# Designing a minibinder for a PpiC domain-containing protein

The target is a PpiC domain-containing protein from Streptosporangiaceae.

Target sequence: MWKDTSRYLGELLIWEIEDYLCAQASRPDRARVAFIRLAGRGEAEAVAADLEAGGSFYAAAKRAQSLGMTLPGEMFGVVTREECPEVFEAVPGTTFPPVPEGDGFLILRLVAFES

Starting binder sequence: SLSPAEEQEAINEKRKEIAELQKKIAASKSSDKLIYYHVEIIELALQIDDKEIIKKHKEKILEIMKKDPAARAFFQDVEEALGKL

Co-folded model of the target and the binder:
């Protein structure tokens, strides 16, 4: 936390070092994620509704694949903080709303942070 | 319905798909991808009624899940389904 009124550097430096060390230990910059890539908005909204109703992400992905709704691509990957900063503000298990990607839509789920 | 020769050829094709998935397993270190590939093998093994393949790959999934709780949580429905086998 920034404090602009203190002029005693000894205690401020100790707190700054402690904040720095704490942030380094608890600040992941890579995350394991899962993807569902849908061809259209209607398909993406249908899958998102299933997930909002408590459906399993894996099961929703497999169902969408079997119905021919998905676009090709890897279902699992690792993203960086630079690529997806919003992921690093969420908790594992969060499923994000559909977003446009290329000619289709992407639904992303945070599986876990990597350290 | 399929003739006996057509049925055997369908089984042979599924065994080829299993072999390709085993190559992907050998090339991957990702728990998430490994569980996914093992599940696909089990799905094929169910279609050809190969109980030894089902048992082997179920055990592999459970081993990975013991070592990776985040993967276990993500694949919770898979773990429940495997418990019925």
């Amino acid at each position: 936390m920034w404090k602009d009124t203190s002029r005693y550097l000894g205690e401020l430096l100790i707190w700054e070092i402690e904040d720095y060390l704490c942030a380094q230990a608890s600040r992941p910059d890579r995350a394991r994620v899962a993807f569902i890539r849908l061809a259209g908005r209607g398909e993406a909204e249908a899958v998102a509704a299933d997930l909002e109703a408590g459906g399993s992400f894996y099961a929703a992905a497999k169902r969408a694949q079997s119905l021919g709704m998905t676009l090709p691509g890897e279902m699992f990957g690792v993203v960086t903080r630079e690529e997806c900063p919003e992921v690093f503000e969420a908790v594992p298990g969060t499923t994000f709303p559909p977003v446009p990607e290329g000619d289709g839509f992407l639904i992303l789920r945070l599986v876990a942070f990597e350290s | 319905s399929l003739s006996p020769a057509e049925e055997q050829e369908a089984i042979n094709e599924k065994r080829k798909e299993i072999a390709e998935l085993q190559k992907k397993i050998a090339a991957s270190k990702s728990s998430d991808k490994l569980i996914y590939y093992h599940v696909e093998i089990i799905e094929l093994a169910l279609q050809i009624d190969d109980k030894e393949i089902i048992k082997k790959h179920k055990e592999k999934i459970l081993e990975i899940m013991k070592k990776d709780p985040a993967a276990r949580a993500f694949f919770q429905d898979v773990e429940e389904a495997l418990g019925k086998l």

All structures and binding effects here are computed, so they are plausible guesses rather than measurements.

## F75Y

Q: Binder residue F75, in helix 4, rests against the target's Y58 and F76. Is the F75Y mutant predicted to bind more tightly or more loosely?

A: Much more tightly, and it becomes the template, the best design so far and the basis for further substitutions. Tyrosine keeps both aromatic partners, so the contacts leave the gain unexplained.

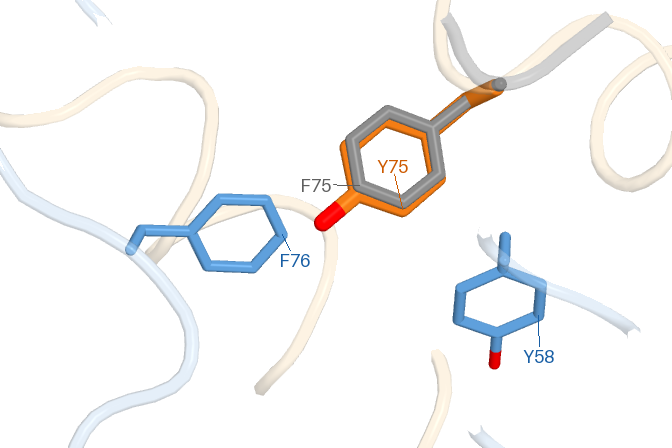
F75Y beside target Y58 and F76, with the old side chain gray, the new one orange and target residues blue. In every panel, a dashed line is a polar contact in that particular model; the description keeps to bonds found in a majority of the models.

## Y36H

Q: Y36, in binder helix 2, touches target Y58, M75 and F76 and hydrogen-bonds to Q65. What does Y36H do to predicted affinity?

A: It lowers it, so the template stays. Histidine keeps the three packing partners and hydrogen-bonds to Y58 instead of Q65, while binder V39 and F74 also reach Y58. These contacts offer no clear reason for the decline.

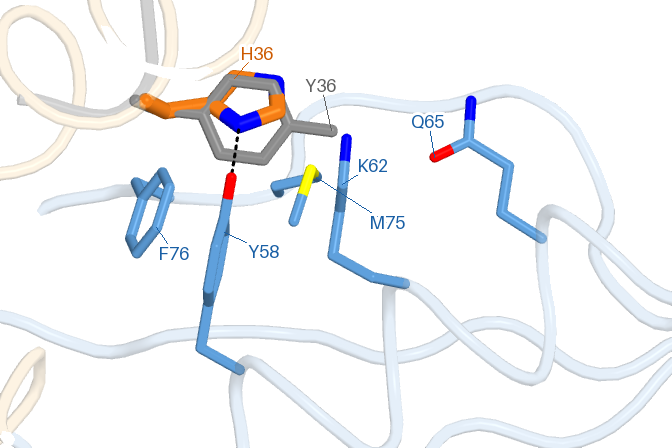
Y36H with target Y58, K62, Q65, M75 and F76.

## D68L

Q: D68, in a binder loop, forms a salt bridge with target R32. Would the binder be expected to bind better or worse after D68L?

A: Far worse. The mutant cannot be placed reliably on the target, perhaps because leucine has no charge to offer the arginine.

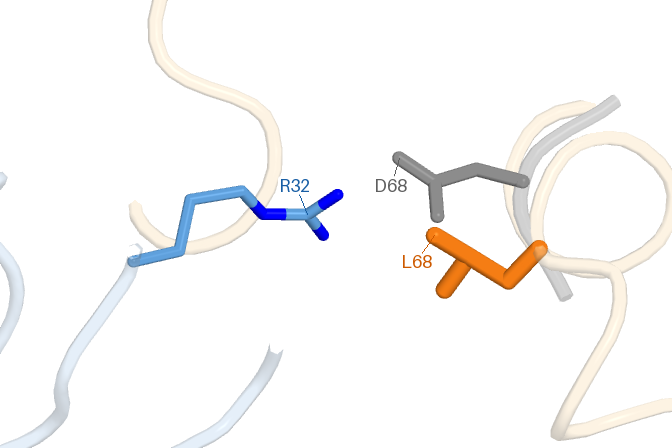
D68L, overlaid on the template's pose, with target R32.

## D68E

Q: D68E changes the same partner of target R32 to glutamate. Is that a predicted upgrade or downgrade?

A: A large downgrade, again with no dependable pose. Charge alone seems insufficient: aspartate's shorter reach may suit the salt bridge or the loop's shape.

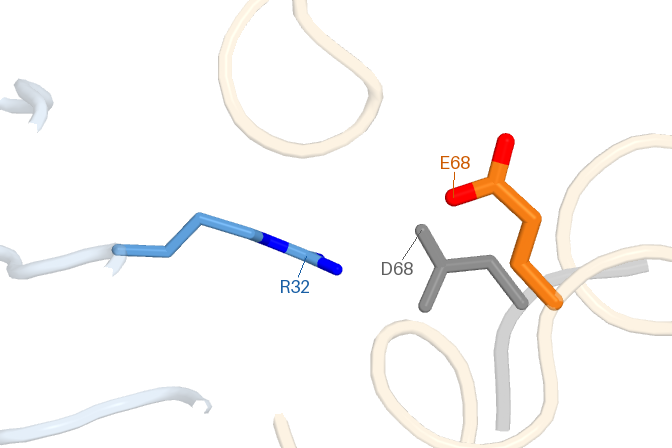
D68E, overlaid on the template's pose, with target R32.

## K33V

Q: K33, in binder helix 2, pairs with target E74 and lies against F76. Would K33V be a gain or a loss in modelled binding?

A: A heavy loss, leaving the binding mode uncertain. Short, uncharged valine probably cannot replace a lysine that supplies both a charged tip and a long nonpolar stem.

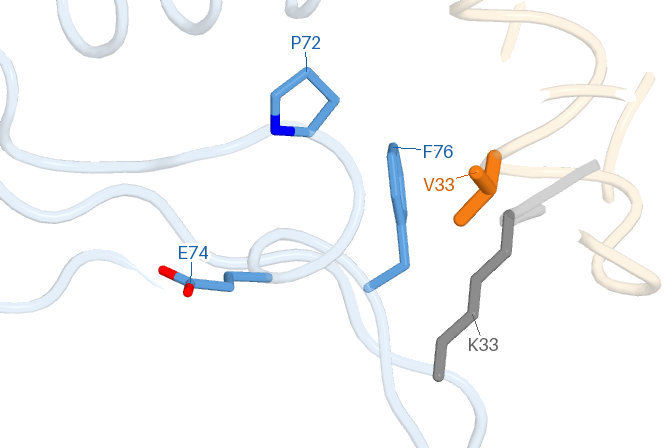
K33V with target P72, E74 and F76.

## E43M

Q: E43, in binder helix 2, makes a salt bridge with target K62. Is predicted binding lower or higher after E43M?

A: Much lower. The binder adopts a different pose, with M43 against target L12, L13 and E16. The charge pair may have helped hold the original orientation.

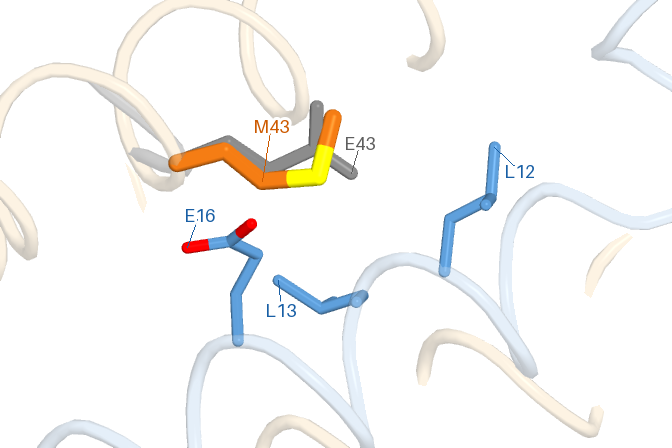
E43M with target L12, L13 and E16, the template binder overlaid on the mutant's pose.

## D32P

Q: D32, in binder helix 2, pairs with target R32 and touches F76. Relative to the template, is D32P a tighter or looser binder in the prediction?

A: Far looser, and no convincing complex emerges. Proline's rigid ring may distort the start of this helix or fit poorly against the target.

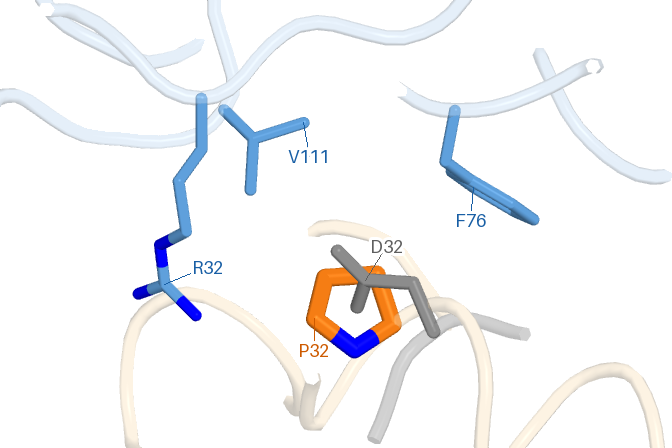
D32P with target R32, F76 and V111.

## Y75I

Q: The binder's Y75 sits against target Y58 and F76. How does Y75I affect computed affinity?

A: It reduces it sharply, and the pose becomes unreliable. Isoleucine is hydrophobic, but its branched shape is probably a poor stand-in for a flat ring among aromatic neighbours.

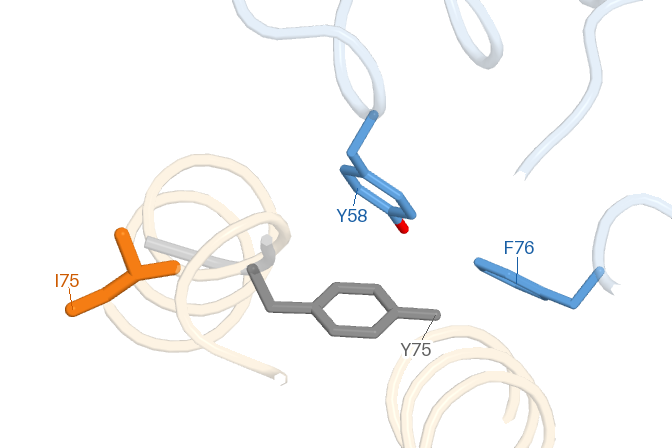
Y75I, overlaid on the template's pose, with target Y58 and F76.

## K33Q

Q: Binder K33 contacts target E74 and F76. Should we expect better or worse binding with K33Q?

A: Much worse, with no trustworthy placement. Glutamine is longer than valine but equally neutral, which suggests that the positive charge facing E74 matters.

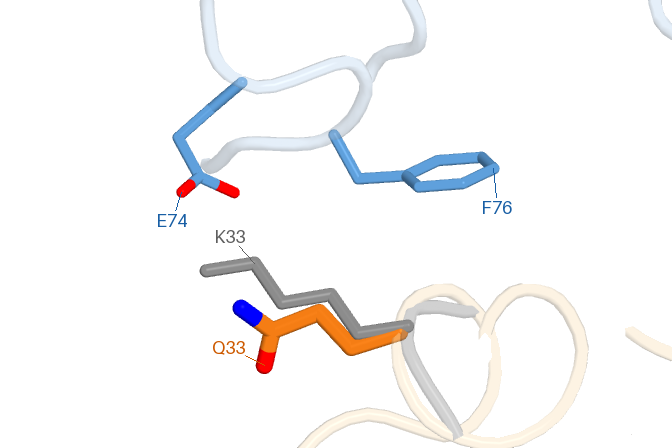
K33Q, overlaid on the template's pose, with target E74 and F76.

## D32M

Q: Binder D32 has its salt bridge to target R32 and its contact with F76. For predicted binding, is D32M a step up or down?

A: A step up, and the template now carries F75Y+D32M. Methionine gives up the salt bridge, keeps F76 and reaches target V111. Unlike proline, it is flexible and comfortable in a helix, and covering this nonpolar patch apparently outweighs the lost charge pair.

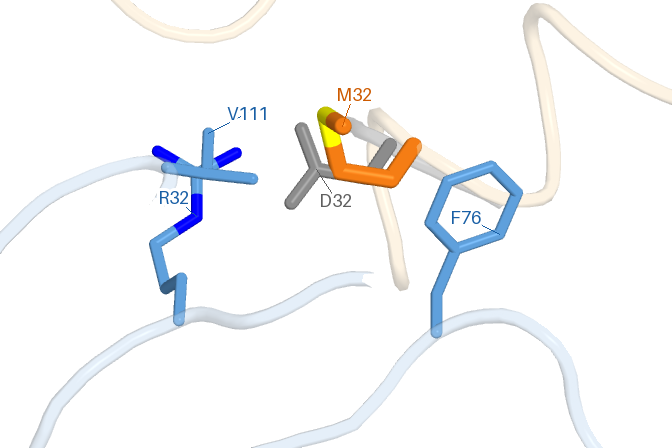
D32M with target R32, F76 and V111.

## Y36H

Q: With M32 in place, binder Y36 still touches target Y58, M75 and F76 and hydrogen-bonds to Q65. Is Y36H a predicted gain or loss on this template?

A: A gain, making F75Y+D32M+Y36H the template. Histidine again trades the Q65 hydrogen bond for one to Y58 and keeps its packing partners. Binder V39 picks up Y58, and D77 settles against target S56. The local chemistry resembles the earlier attempt and does not explain the reversal, but the substitution's value seems to depend on position 32.

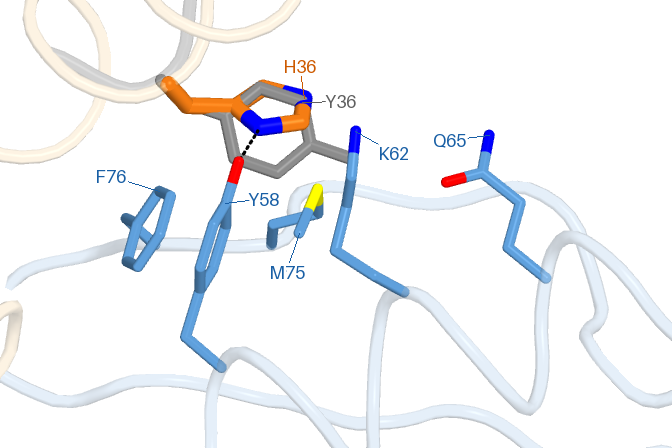
Y36H with target Y58, K62, Q65, M75 and F76.

## F74L

Q: F74, in binder helix 4, nestles among target A34, F57, Y58, F76, R109 and V111. Does F74L leave modelled binding lower or higher?

A: Far lower. Leucine no longer reaches Y58 or F76, and binder H36 loses both its hydrogen bond and its packing with Y58. The larger ring probably fills this pocket and steadies neighbouring contacts.

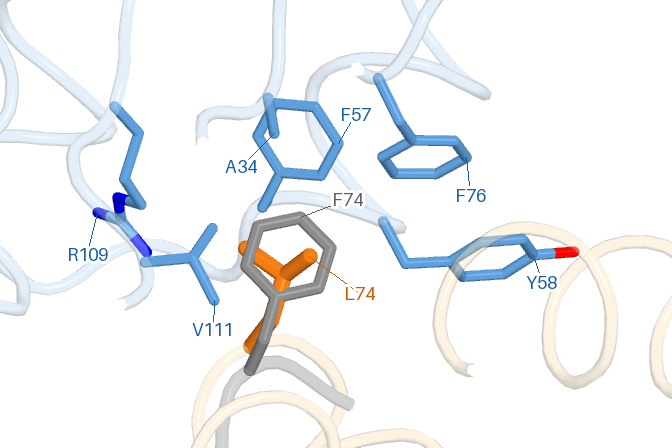
F74L with target A34, F57, Y58, F76, R109 and V111.

## S31Y

Q: S31, in binder helix 2, only grazes target R32. Is the S31Y mutant predicted to be tighter or looser than the template?

A: Neither; it is about the same, and the template keeps serine. Tyrosine also just brushes R32, suggesting that this position is too peripheral for added bulk to help.

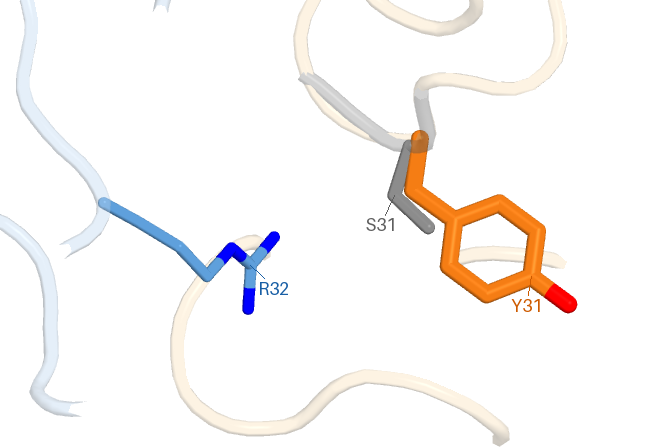
S31Y with target R32.

## D68S

Q: Binder D68 still forms its salt bridge with target R32. What happens to expected affinity with D68S?

A: It drops steeply, and the pose is left in doubt. Serine is small and polar, but presumably cannot replace the carboxylate.

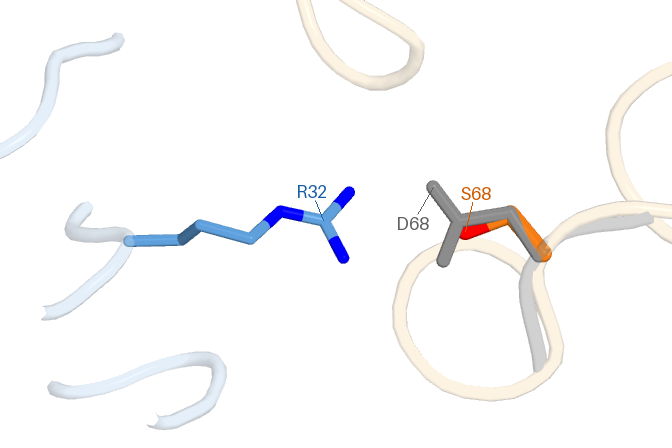
D68S, overlaid on the template's pose, with target R32.

## V78Y

Q: V78, in binder helix 4, leans on target Y58. Is binding predicted to be better or worse after V78Y?

A: Worse. Tyrosine keeps Y58 and adds target A59, so extra contact does not guarantee improvement. The ring may be too bulky to sit comfortably here.

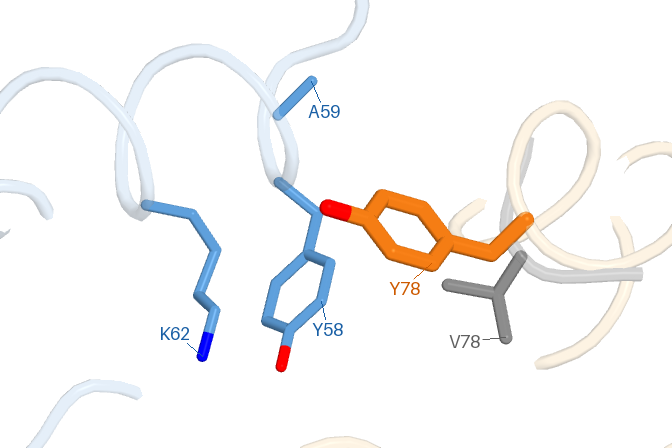
V78Y with target Y58, A59 and K62.

## D68Y

Q: D68Y puts tyrosine where the binder's aspartate pairs with target R32. Is it an upgrade or a downgrade for computed binding?

A: A major downgrade. Y68 makes no consistent contact with the target. Together with leucine, glutamate and serine, this suggests that the position needs both aspartate's charge and its geometry.

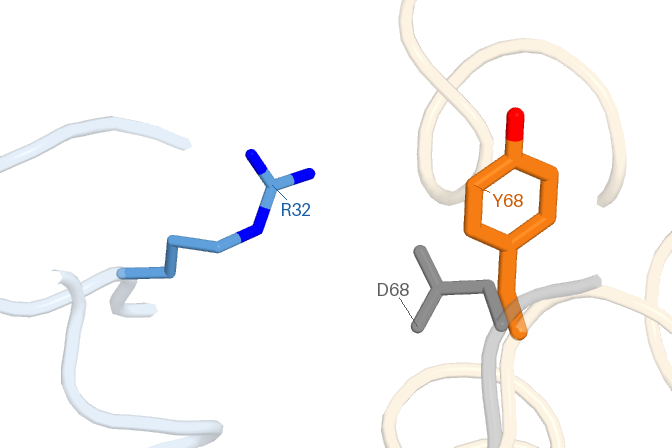
D68Y with target R32.

## Y75K

Q: In the current template, binder Y75 rests against target Y58. Would Y75K bring a predicted gain or loss?

A: A large loss, with no credible pose. Like isoleucine, lysine lacks the aromatic face that probably suits this spot, and it brings a charge as well.

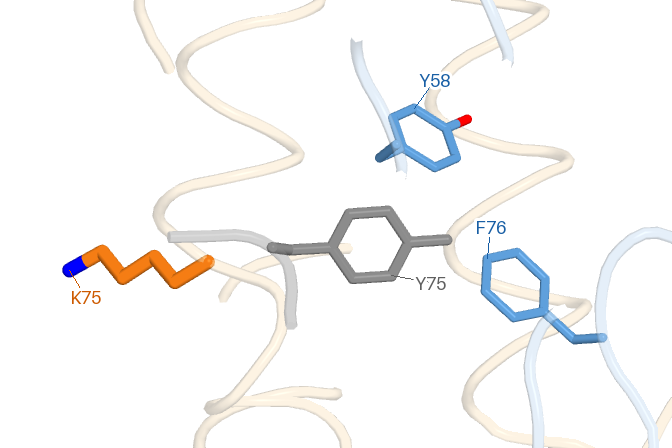
Y75K, overlaid on the template's pose, with target Y58 and F76.

## F75Y+D32M+Y36H

The best design overall carries F75Y+D32M+Y36H. It is predicted to bind far better than the starting design, and its interface is modelled with confidence.

Final binder sequence: SLSPAEEQEAINEKRKEIAELQKKIAASKSSMKLIHYHVEIIELALQIDDKEIIKKHKEKILEIMKKDPAARAFYQDVEEALGKL

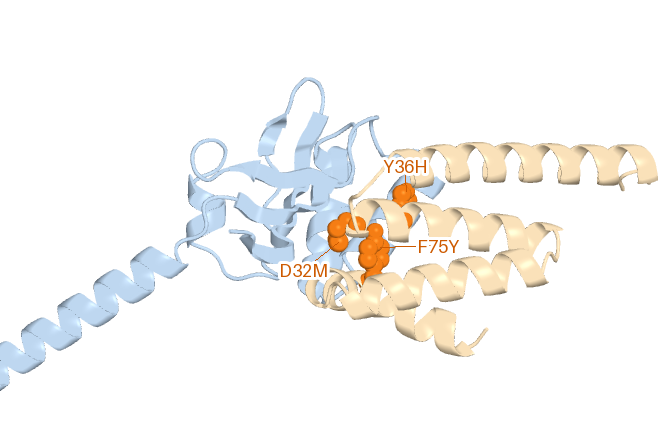
The final complex, with the target pale blue, the binder pale orange and side chains that differ from the start as orange spheres.

## What this target wants from a binder

The predictions favor covering the target's nonpolar surface around Y58, F76 and V111 with binder helices 2 and 4. They prefer phenylalanine to leucine in the pocket at binder position 74, tyrosine at 75, methionine at 32 and compact valine at 78. Histidine at 36, hydrogen-bonded to target Y58, is favored only once M32 is present.

They also favor keeping the surrounding charge pairs: binder K33 with target E74, E43 with target K62, and D68 with target R32. Binder E40 also pairs with K62, V39 touches Y58 and D77 hydrogen-bonds to S56, though none of these three was varied.

The predictions argue against neutral residues at 33 or 43, proline at 32, non-aromatic residues at 74 or 75, a bulky ring at 78 and replacing D68, even with glutamate. Extra bulk at 31 brings no expected benefit.